Antibody Fv design against a Proteus DUF6694 lipoprotein

The target is a DUF6694 family lipoprotein from Proteus, or possibly one domain of it. Its site is mostly helical, a hydrophobic patch bordered by charged and polar side chains. All structures and outcomes here are computed predictions, with no experimental confirmation.

Target sequence: MKKFLTVAVLSLFLIGCGEAKFKASSTDEIKQSMQLMKEELPAEQFAQLQKAVLKAMFEVGSTKGSDQEKQQLFKDKLDGKTAKEIIEMAEKK

Starting Fv: VH: EVQLVESGGGLVQPGRSLKLSCLASGSDLFFWIFKWIRQAPGKGLEWVASILDNESLKYYADTVKGRFTISRDNARNTLYLQMTSLRSEDTALYYCAAQNFIPPFFGKEFWGPGTVVTVSS VL: EIVLTQSPTTMAASPGEKVTLNCLASSSVKIITWYQQKSGASPKLWIYGTSNLASGVPNRFSGSGSGTSYSLAISSMEAEDVATYYCLHAVEFESYTFGAGTKLELK

Modelled complex:
């Protein structure tokens, strides 16, 4: 039951989010990505995405390095990912 | 540059209510984390409540749960703290603070000057 | 339920002295944040992610630590460093705990 329900949610999520990928090269791109995903996701899933993105940003901000190195780490972590992938990345931690 | 200005403090009797406001200006505040932090006279800092960009993610210190409600009006760029059942130990200077971890805001956090709440008979 | 114990409660230092302020956590934490508050002013973010200086913080400041033991250090005390310093632990964005502060005075 739980595995079947999880697979169904992820499949629907992938289809919807397969068209929207997170762009993380600038603040404007991050905003646009979140706005698009807000329109595509149920409110509860969007809240999960917000928390996952903020968790990733906090982890990157807490690393050693220059602002440029942190910006690259943030991009490496999130850029090109779907909402599902971002949420799953945060949940495994 | 982000600027925060709190308002709504005052002198009230125990058991009464106050609503604090925090007006944010100077930037698109998309994806900002807002917090209320208070400081009793001569004491240290105490976190009260926090809210993420949408109002569905709200958190409270145990000392205020059930009595205080944090909220945000994104259209007005205003953060609120509704305080009910006020007690003398709620007497403090209440700060609004804002933080964002999205580039280029690493290492930046903004605080207002605070608004004074005095709960006394 | 993390408790942060800051020591010393008050410290005085002469210009040019090295200063170390301590923050002890009741159990292991991954990150400590530091704030500076001058008398009559709002707190300012000072050190984040344990060791990163906030914008505008002079390079004479540093942060370090791991596990339960964290510190803020000033390599050479200046008069403008007179303030109360607070450490903070945050559970992501859901819970925040401050230490009681260390008041740093000029000797």
């Amino acid at each position: 039951m739980k595995k079947f329900l999880t697979v169904a949610v992820l499949s629907l999520f992938l289809i919807g989010c397969g068209e929207a990928k997170f762009k993380a090269s600038s603040t404007d791109e991050i905003k646009q990505s979140m706005q698009l995903m807000k329109e595509e996701l149920p409110a509860e899933q969007f809240a999960q995405l917000q928390k996952a993105v903020l968790k990733a940003m906090f982890e990157v901000g807490s690393t050693k390095g220059s602002d440029q190195e942190k910006q690259q780490l943030f991009k490496d972590k999130l850029d090109g990912k779907t909402a599902k992938e971002i949420i799953e990345m945060a949940e495994k931690k | 540059e982000v600027q925060l200005v709190e308002s709504g403090g005052g002198l009230v009797q125990p058991g009464r209510s106050l609503k604090l406001s925090c007006l944010a200006s100077g930037s698109d505040l998309f994806f900002w984390i807002f917090k209320w932090i208070r400081q009793a006279p001569g004491k240290g800092l105490e976190w009260v409540a926090s809210i993420l960009d949408n109002e569905s993610l709200k958190y409270y210190a145990d000392t205020v749960k059930g009595r205080f409600t944090i909220s945000r009006d994104n259209a007005r760029n205003t953060l609120y703290l509704q305080m009910t059942s006020l007690r003398s130990e709620d007497t403090a200077l209440y700060y609004c603070a804002a933080q964002n971890f999205i580039p280029p805001f690493f290492g930046k956090e903004f605080w207002g000057p605070g608004t004074v709440v005095t709960v006394s008979s | 339920e993390i408790v942060l114990t800051q020591s010393p409660t008050t410290m005085a230092a002469s210009p040019g002295e090295k200063v170390t302020l301590n923050c002890l956590a009741s159990s292991s934490v991954k990150i400590i944040t530091w704030y500076q508050q001058k008398s009559g002013a709002s707190p300012k973010l000072w050190i984040y992610g344990t060791s990163n200086l906030a914008s505008g913080v002079p390079n004479r400041f540093s942060g370090s630590g791991s596990g339960t033991s964290y510190s803020l250090a000033i390599s050479s005390m200046e008069a403008e460093d007179v303030a109360t310093y607070y450490c903070l632990h945050a559970v992501e964005f859901e819970s925040y705990t401050f230490g009681a502060g260390t008041k740093l005075e000029l000797k």

Numbering is sequential along each chain. Binder residues are labelled heavy or light, and all others are the target's. The baseline is the best design so far.

1. With proline in place of heavy Asp53 (CDR-H2), predicted affinity holds steady. The aspartate only grazes Gln50, whereas proline packs against it and heavy Asn54 gains a backbone hydrogen bond there. These additions bring no clear benefit, and the baseline stays.

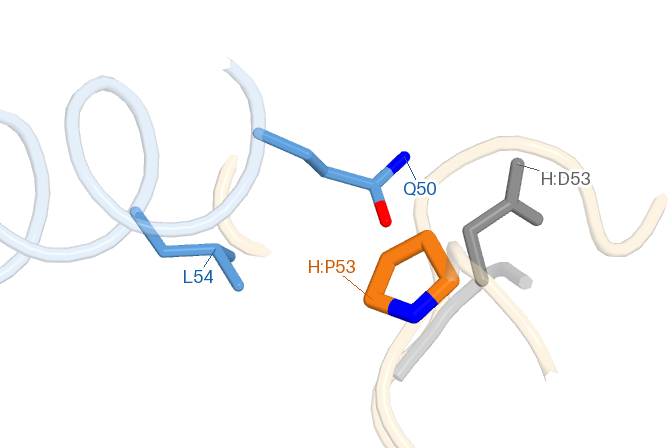
Proline in place of heavy Asp53 near Gln50 and Leu54, with the old side chain gray, the new one orange and target residues blue. In every panel, a dashed line is a polar contact in that particular model; the description keeps to bonds found in a majority of the models.

2. Glutamate in place of heavy Pro103 and lysine in place of heavy Phe106 (both CDR-H3) are a predicted setback from the baseline. Position 103 loses its backbone hydrogen bond to Thr27 and its packing on Gln71 and Phe74. The lysine gives up Gly61 and Lys70 and hardly reaches Asp67. Trading packed rings for unpaired charges probably hurts, and both are dropped.

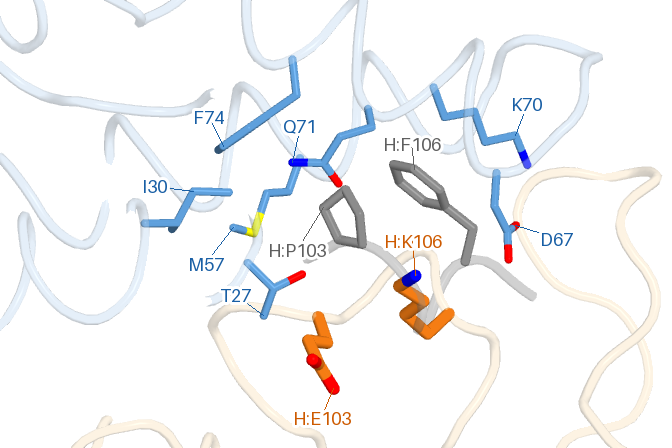
Glutamate in place of heavy Pro103 and lysine in place of heavy Phe106, with Thr27, Asp67, Lys70 and Phe74.

3. Given tyrosine in place of heavy Phe31 (CDR-H1) and serine in place of light Asn52 (CDR-L2), modelled binding drops. Tyrosine hydrogen-bonds to the target backbone but stops packing on Leu54 and Met57. The shorter serine loses hydrogen bonds to Lys70 and the Thr63 backbone. Either could be responsible, and neither is kept.

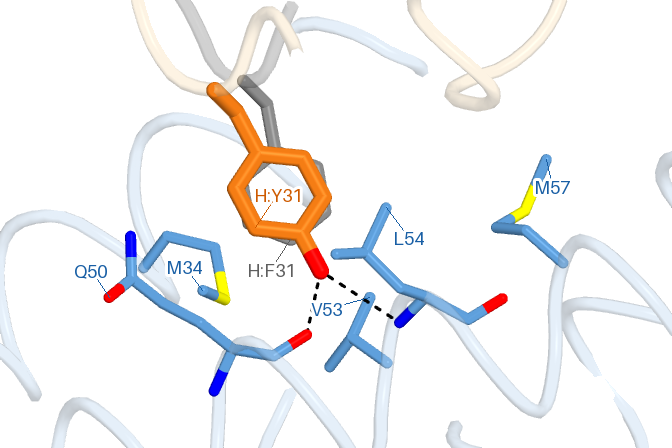
Tyrosine in place of heavy Phe31, with Met34, Gln50, Leu54 and Met57.

4. For isoleucine in place of heavy Ser56 (CDR-H2) and tyrosine in place of light Ile31 (CDR-L1), the prediction is that binding improves. Serine only brushes Ala47, while isoleucine covers Ala43, Glu44 and Ala47. Tyrosine retains the packing on Phe58 and Ser62, and hydrogen-bonds to Glu59. Either may help by extending the interface, and both enter the baseline.

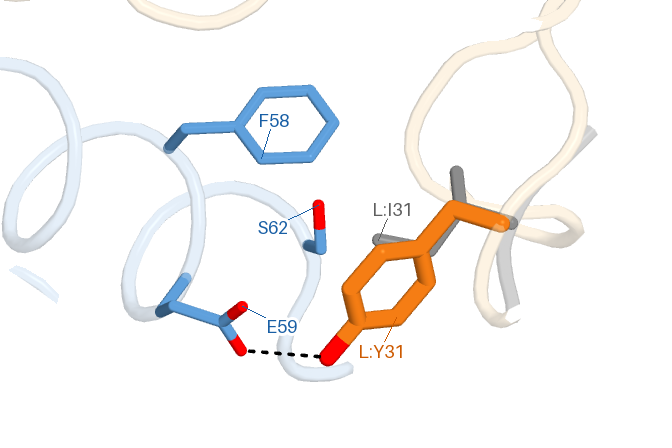
Tyrosine in place of light Ile31, with Phe58, Glu59 and Ser62.

5. With aspartate in place of heavy Asn54, glutamate in place of heavy Gly107 and glycine in place of light Glu92, computed affinity is about unchanged. A hydrogen bond to Gln50 and light Glu92's salt bridge with Lys55 disappear, and the new glutamate sits near the like-charged Asp67. The contacts do not explain why this is tolerated. The baseline stands.

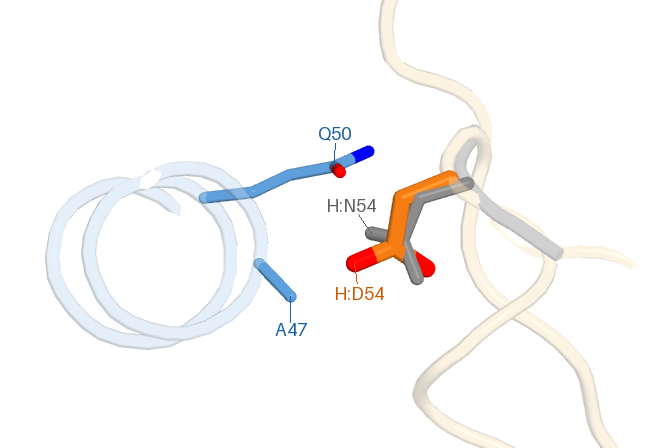
Aspartate in place of heavy Asn54, with Ala47 and Gln50.

6. Lysine in place of heavy Phe106, leucine in place of light Ala90 and glycine in place of light Glu92 (the last two in CDR-L3) are a predicted improvement over the baseline. This time the lysine forms a salt bridge with Asp67. Leucine reaches Phe58, where alanine makes no lasting contact, and glycine forfeits the Lys55 salt bridge. The new charge pair and packing plausibly outweigh that loss, though no mutation is isolated. All three carry forward.

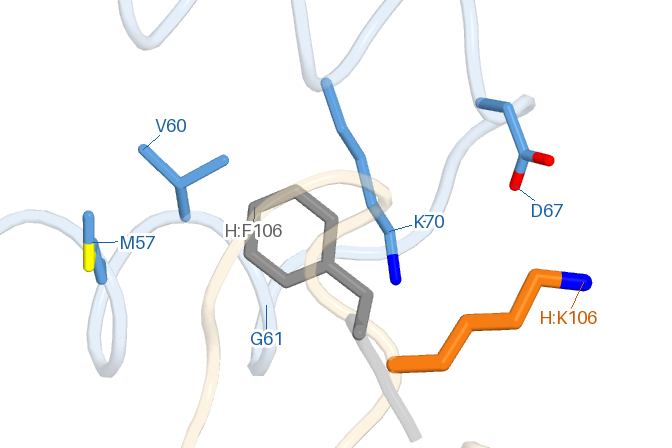
Lysine in place of heavy Phe106, with Gly61, Asp67 and Lys70.

7. Given leucine in place of heavy Phe31, predicted binding stays level. Leucine keeps Gln50, Leu54 and Met57 but lets go of Ile30, Met34 and Val53, suggesting that the ring's full reach is unnecessary. The baseline retains phenylalanine.

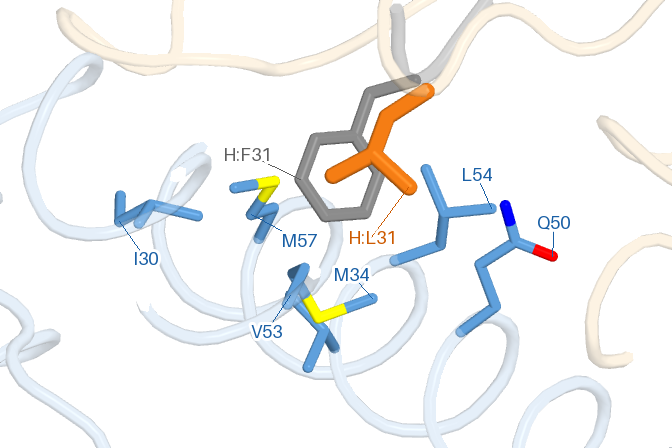
Leucine in place of heavy Phe31, with Ile30, Met34, Leu54 and Met57.

8. For serine in place of heavy Phe105 (CDR-H3) and tyrosine in place of light Phe93 (CDR-L3), modelled binding deteriorates sharply. Heavy Phe105 nestles among Met57, Val60, Lys70, Gln71 and Phe74, and serine holds none of them. Tyrosine stays on Leu54 and Phe58, losing Lys55. The vacated hydrophobic pocket is the likelier cause, but the pair is tested and discarded together.

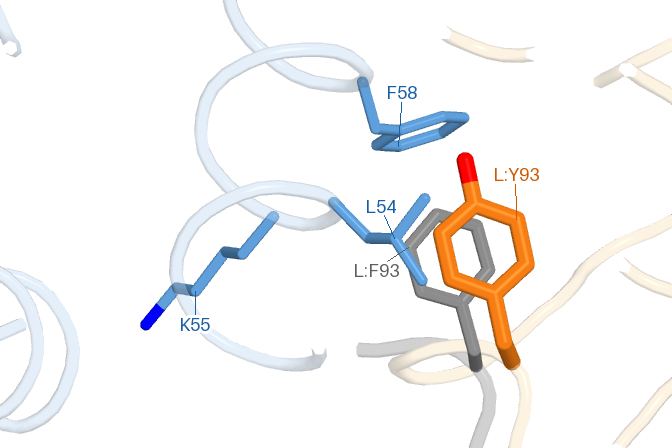
Tyrosine in place of light Phe93, with Leu54, Lys55 and Phe58.

9. With isoleucine in place of heavy Tyr59 (CDR-H2) and valine in place of light Gly49 (CDR-L2), predicted affinity falls steeply. Isoleucine cannot supply the tyrosine's hydrogen bond to Lys51, and heavy Leu52 also slips off that lysine. Valine presses on Ser62, which glycine scarcely meets. Lost bonding or crowding could be to blame, and neither mutation is kept.

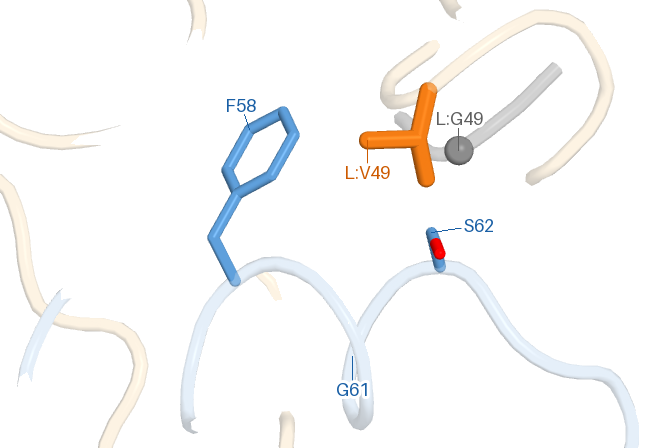
Valine in place of light Gly49, with Phe58, Gly61 and Ser62.

10. Aspartate in place of heavy Pro103 is a predicted loss relative to the baseline. Proline here packs on Ile30, while aspartate finds no stable partner, and heavy Phe31 loses Ile30, Leu54 and Met57. Together with step 2, this suggests that an acid suits this nonpolar spot poorly, or that proline shapes the loop. Proline stays.

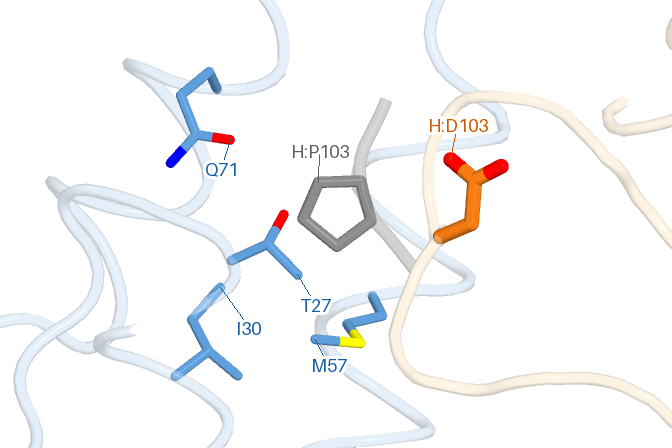
Aspartate in place of heavy Pro103, with Thr27, Ile30, Met57 and Gln71.

11. Given aspartate in place of heavy Leu57 (CDR-H2), computed binding stays level. Leucine's packing on Ala47 and Lys51 fades to a light touch, and no salt bridge replaces it. That packing appears dispensable, but the baseline keeps leucine.

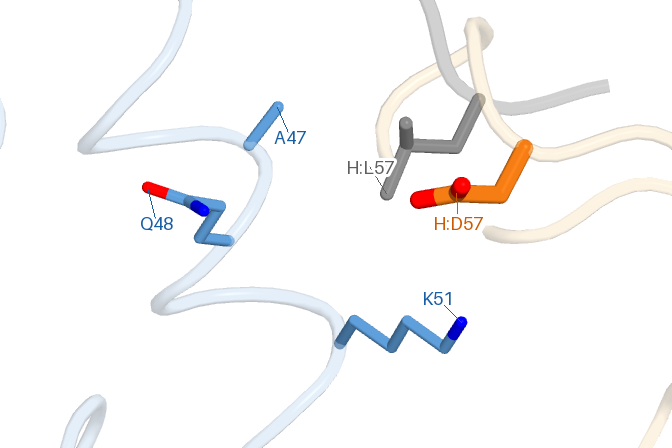
Aspartate in place of heavy Leu57, with Ala47, Gln48 and Lys51.

12. For asparagine in place of light Lys30 (CDR-L1), predicted binding holds steady. Glu59 loses both its salt bridge with the lysine and its hydrogen bond with light Tyr31, so these polar links probably add little. The baseline is unchanged.

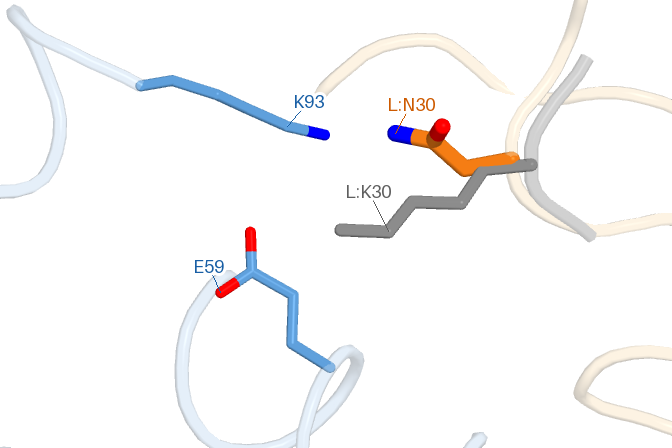
Asparagine in place of light Lys30, with the target's Glu59 and Lys93.

13. With aspartate in place of both heavy Phe31 and heavy Ile33 (CDR-H1), predicted affinity falls greatly. The complex cannot be modelled reliably, so the new contacts are unknown. Both original side chains rest on Leu54, and burying two charges against this hydrophobic surface is likely costly. The pair is dropped.

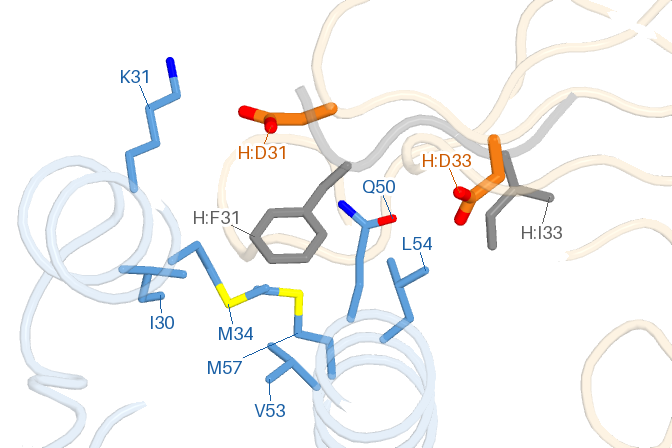
Aspartates in place of heavy Phe31 and Ile33, laid onto the baseline's pose near Met34, Leu54 and Met57.

14. Glycine in place of heavy Phe31 is predicted to be neither a gain nor a loss. Nearly all the ring's packing vanishes, leaving a faint touch on Leu54, and the contacts do not explain the tolerance. Losing the ring alone therefore seems insufficient to account for step 13. The baseline stays.

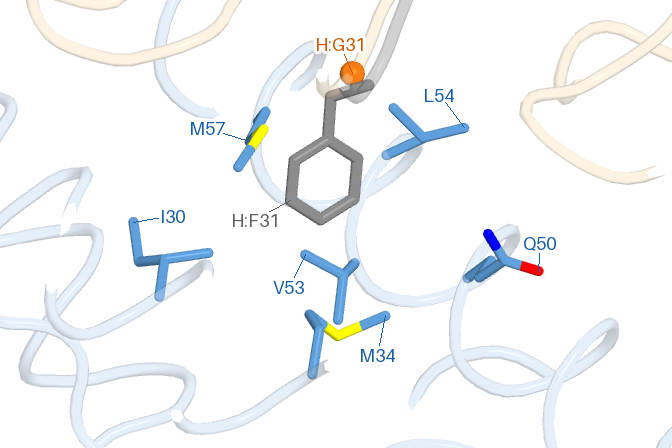
Glycine in place of heavy Phe31, with Ile30, Met34, Leu54 and Met57.

15. Given proline in place of heavy Asp53, predicted binding rises. The aspartate's hydrogen bond to Gln50 goes, but proline packs on both Gln50 and Leu54, while heavy Phe31 and Ile102 pick up Thr27. The same mutation is neutral in step 1, so its value apparently depends on the intervening changes, perhaps because it now reaches Leu54. It is kept.

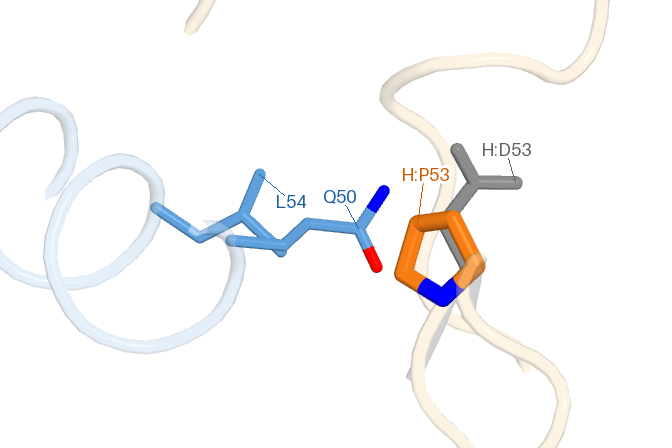
Proline in place of heavy Asp53, with Gln50 and Leu54.

The best design combines the mutations of steps 4, 6 and 15. It is predicted to bind far better than the starting Fv, with a confidently modelled interface.

Final Fv: VH: EVQLVESGGGLVQPGRSLKLSCLASGSDLFFWIFKWIRQAPGKGLEWVASILPNEILKYYADTVKGRFTISRDNARNTLYLQMTSLRSEDTALYYCAAQNFIPPFKGKEFWGPGTVVTVSS VL: EIVLTQSPTTMAASPGEKVTLNCLASSSVKYITWYQQKSGASPKLWIYGTSNLASGVPNRFSGSGSGTSYSLAISSMEAEDVATYYCLHLVGFESYTFGAGTKLELK

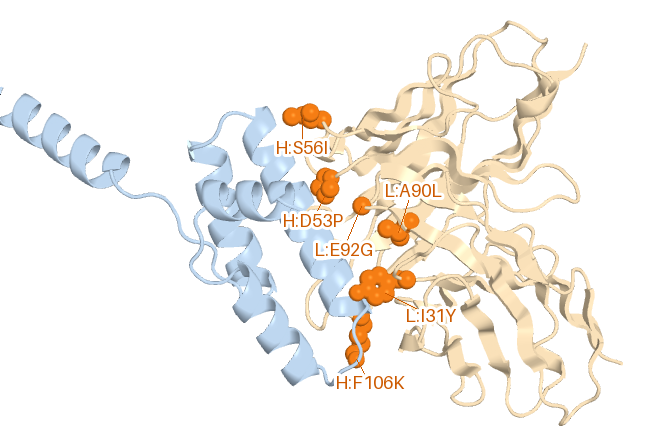
The final complex, with the target pale blue, the binder pale orange and side chains that differ from the start as orange spheres.

The predictions favor nonpolar cover over Leu54, Met57 and Phe58, supplied by heavy Ile33, Pro53 and Phe101 and light Tyr31, Leu90 and Phe93. They favor proline at heavy 103 and, on evidence from paired mutations, an aromatic ring at heavy 105 beside Val60 and Phe74. Combined mutations also support isoleucine at heavy 56 against Ala43 and Ala47, lysine at heavy 106 when it pairs with Asp67, a hydrogen-bonding tyrosine at heavy 59 for Lys51, and glycine at light 49.

Heavy 31 tolerates leucine or glycine despite its many contacts, and heavy 57 and light 30 also accept change. The predictions disfavor acids at heavy 103 or at heavy 31 and 33 together, and more tentatively the loss of light Asn52's hydrogen bonding.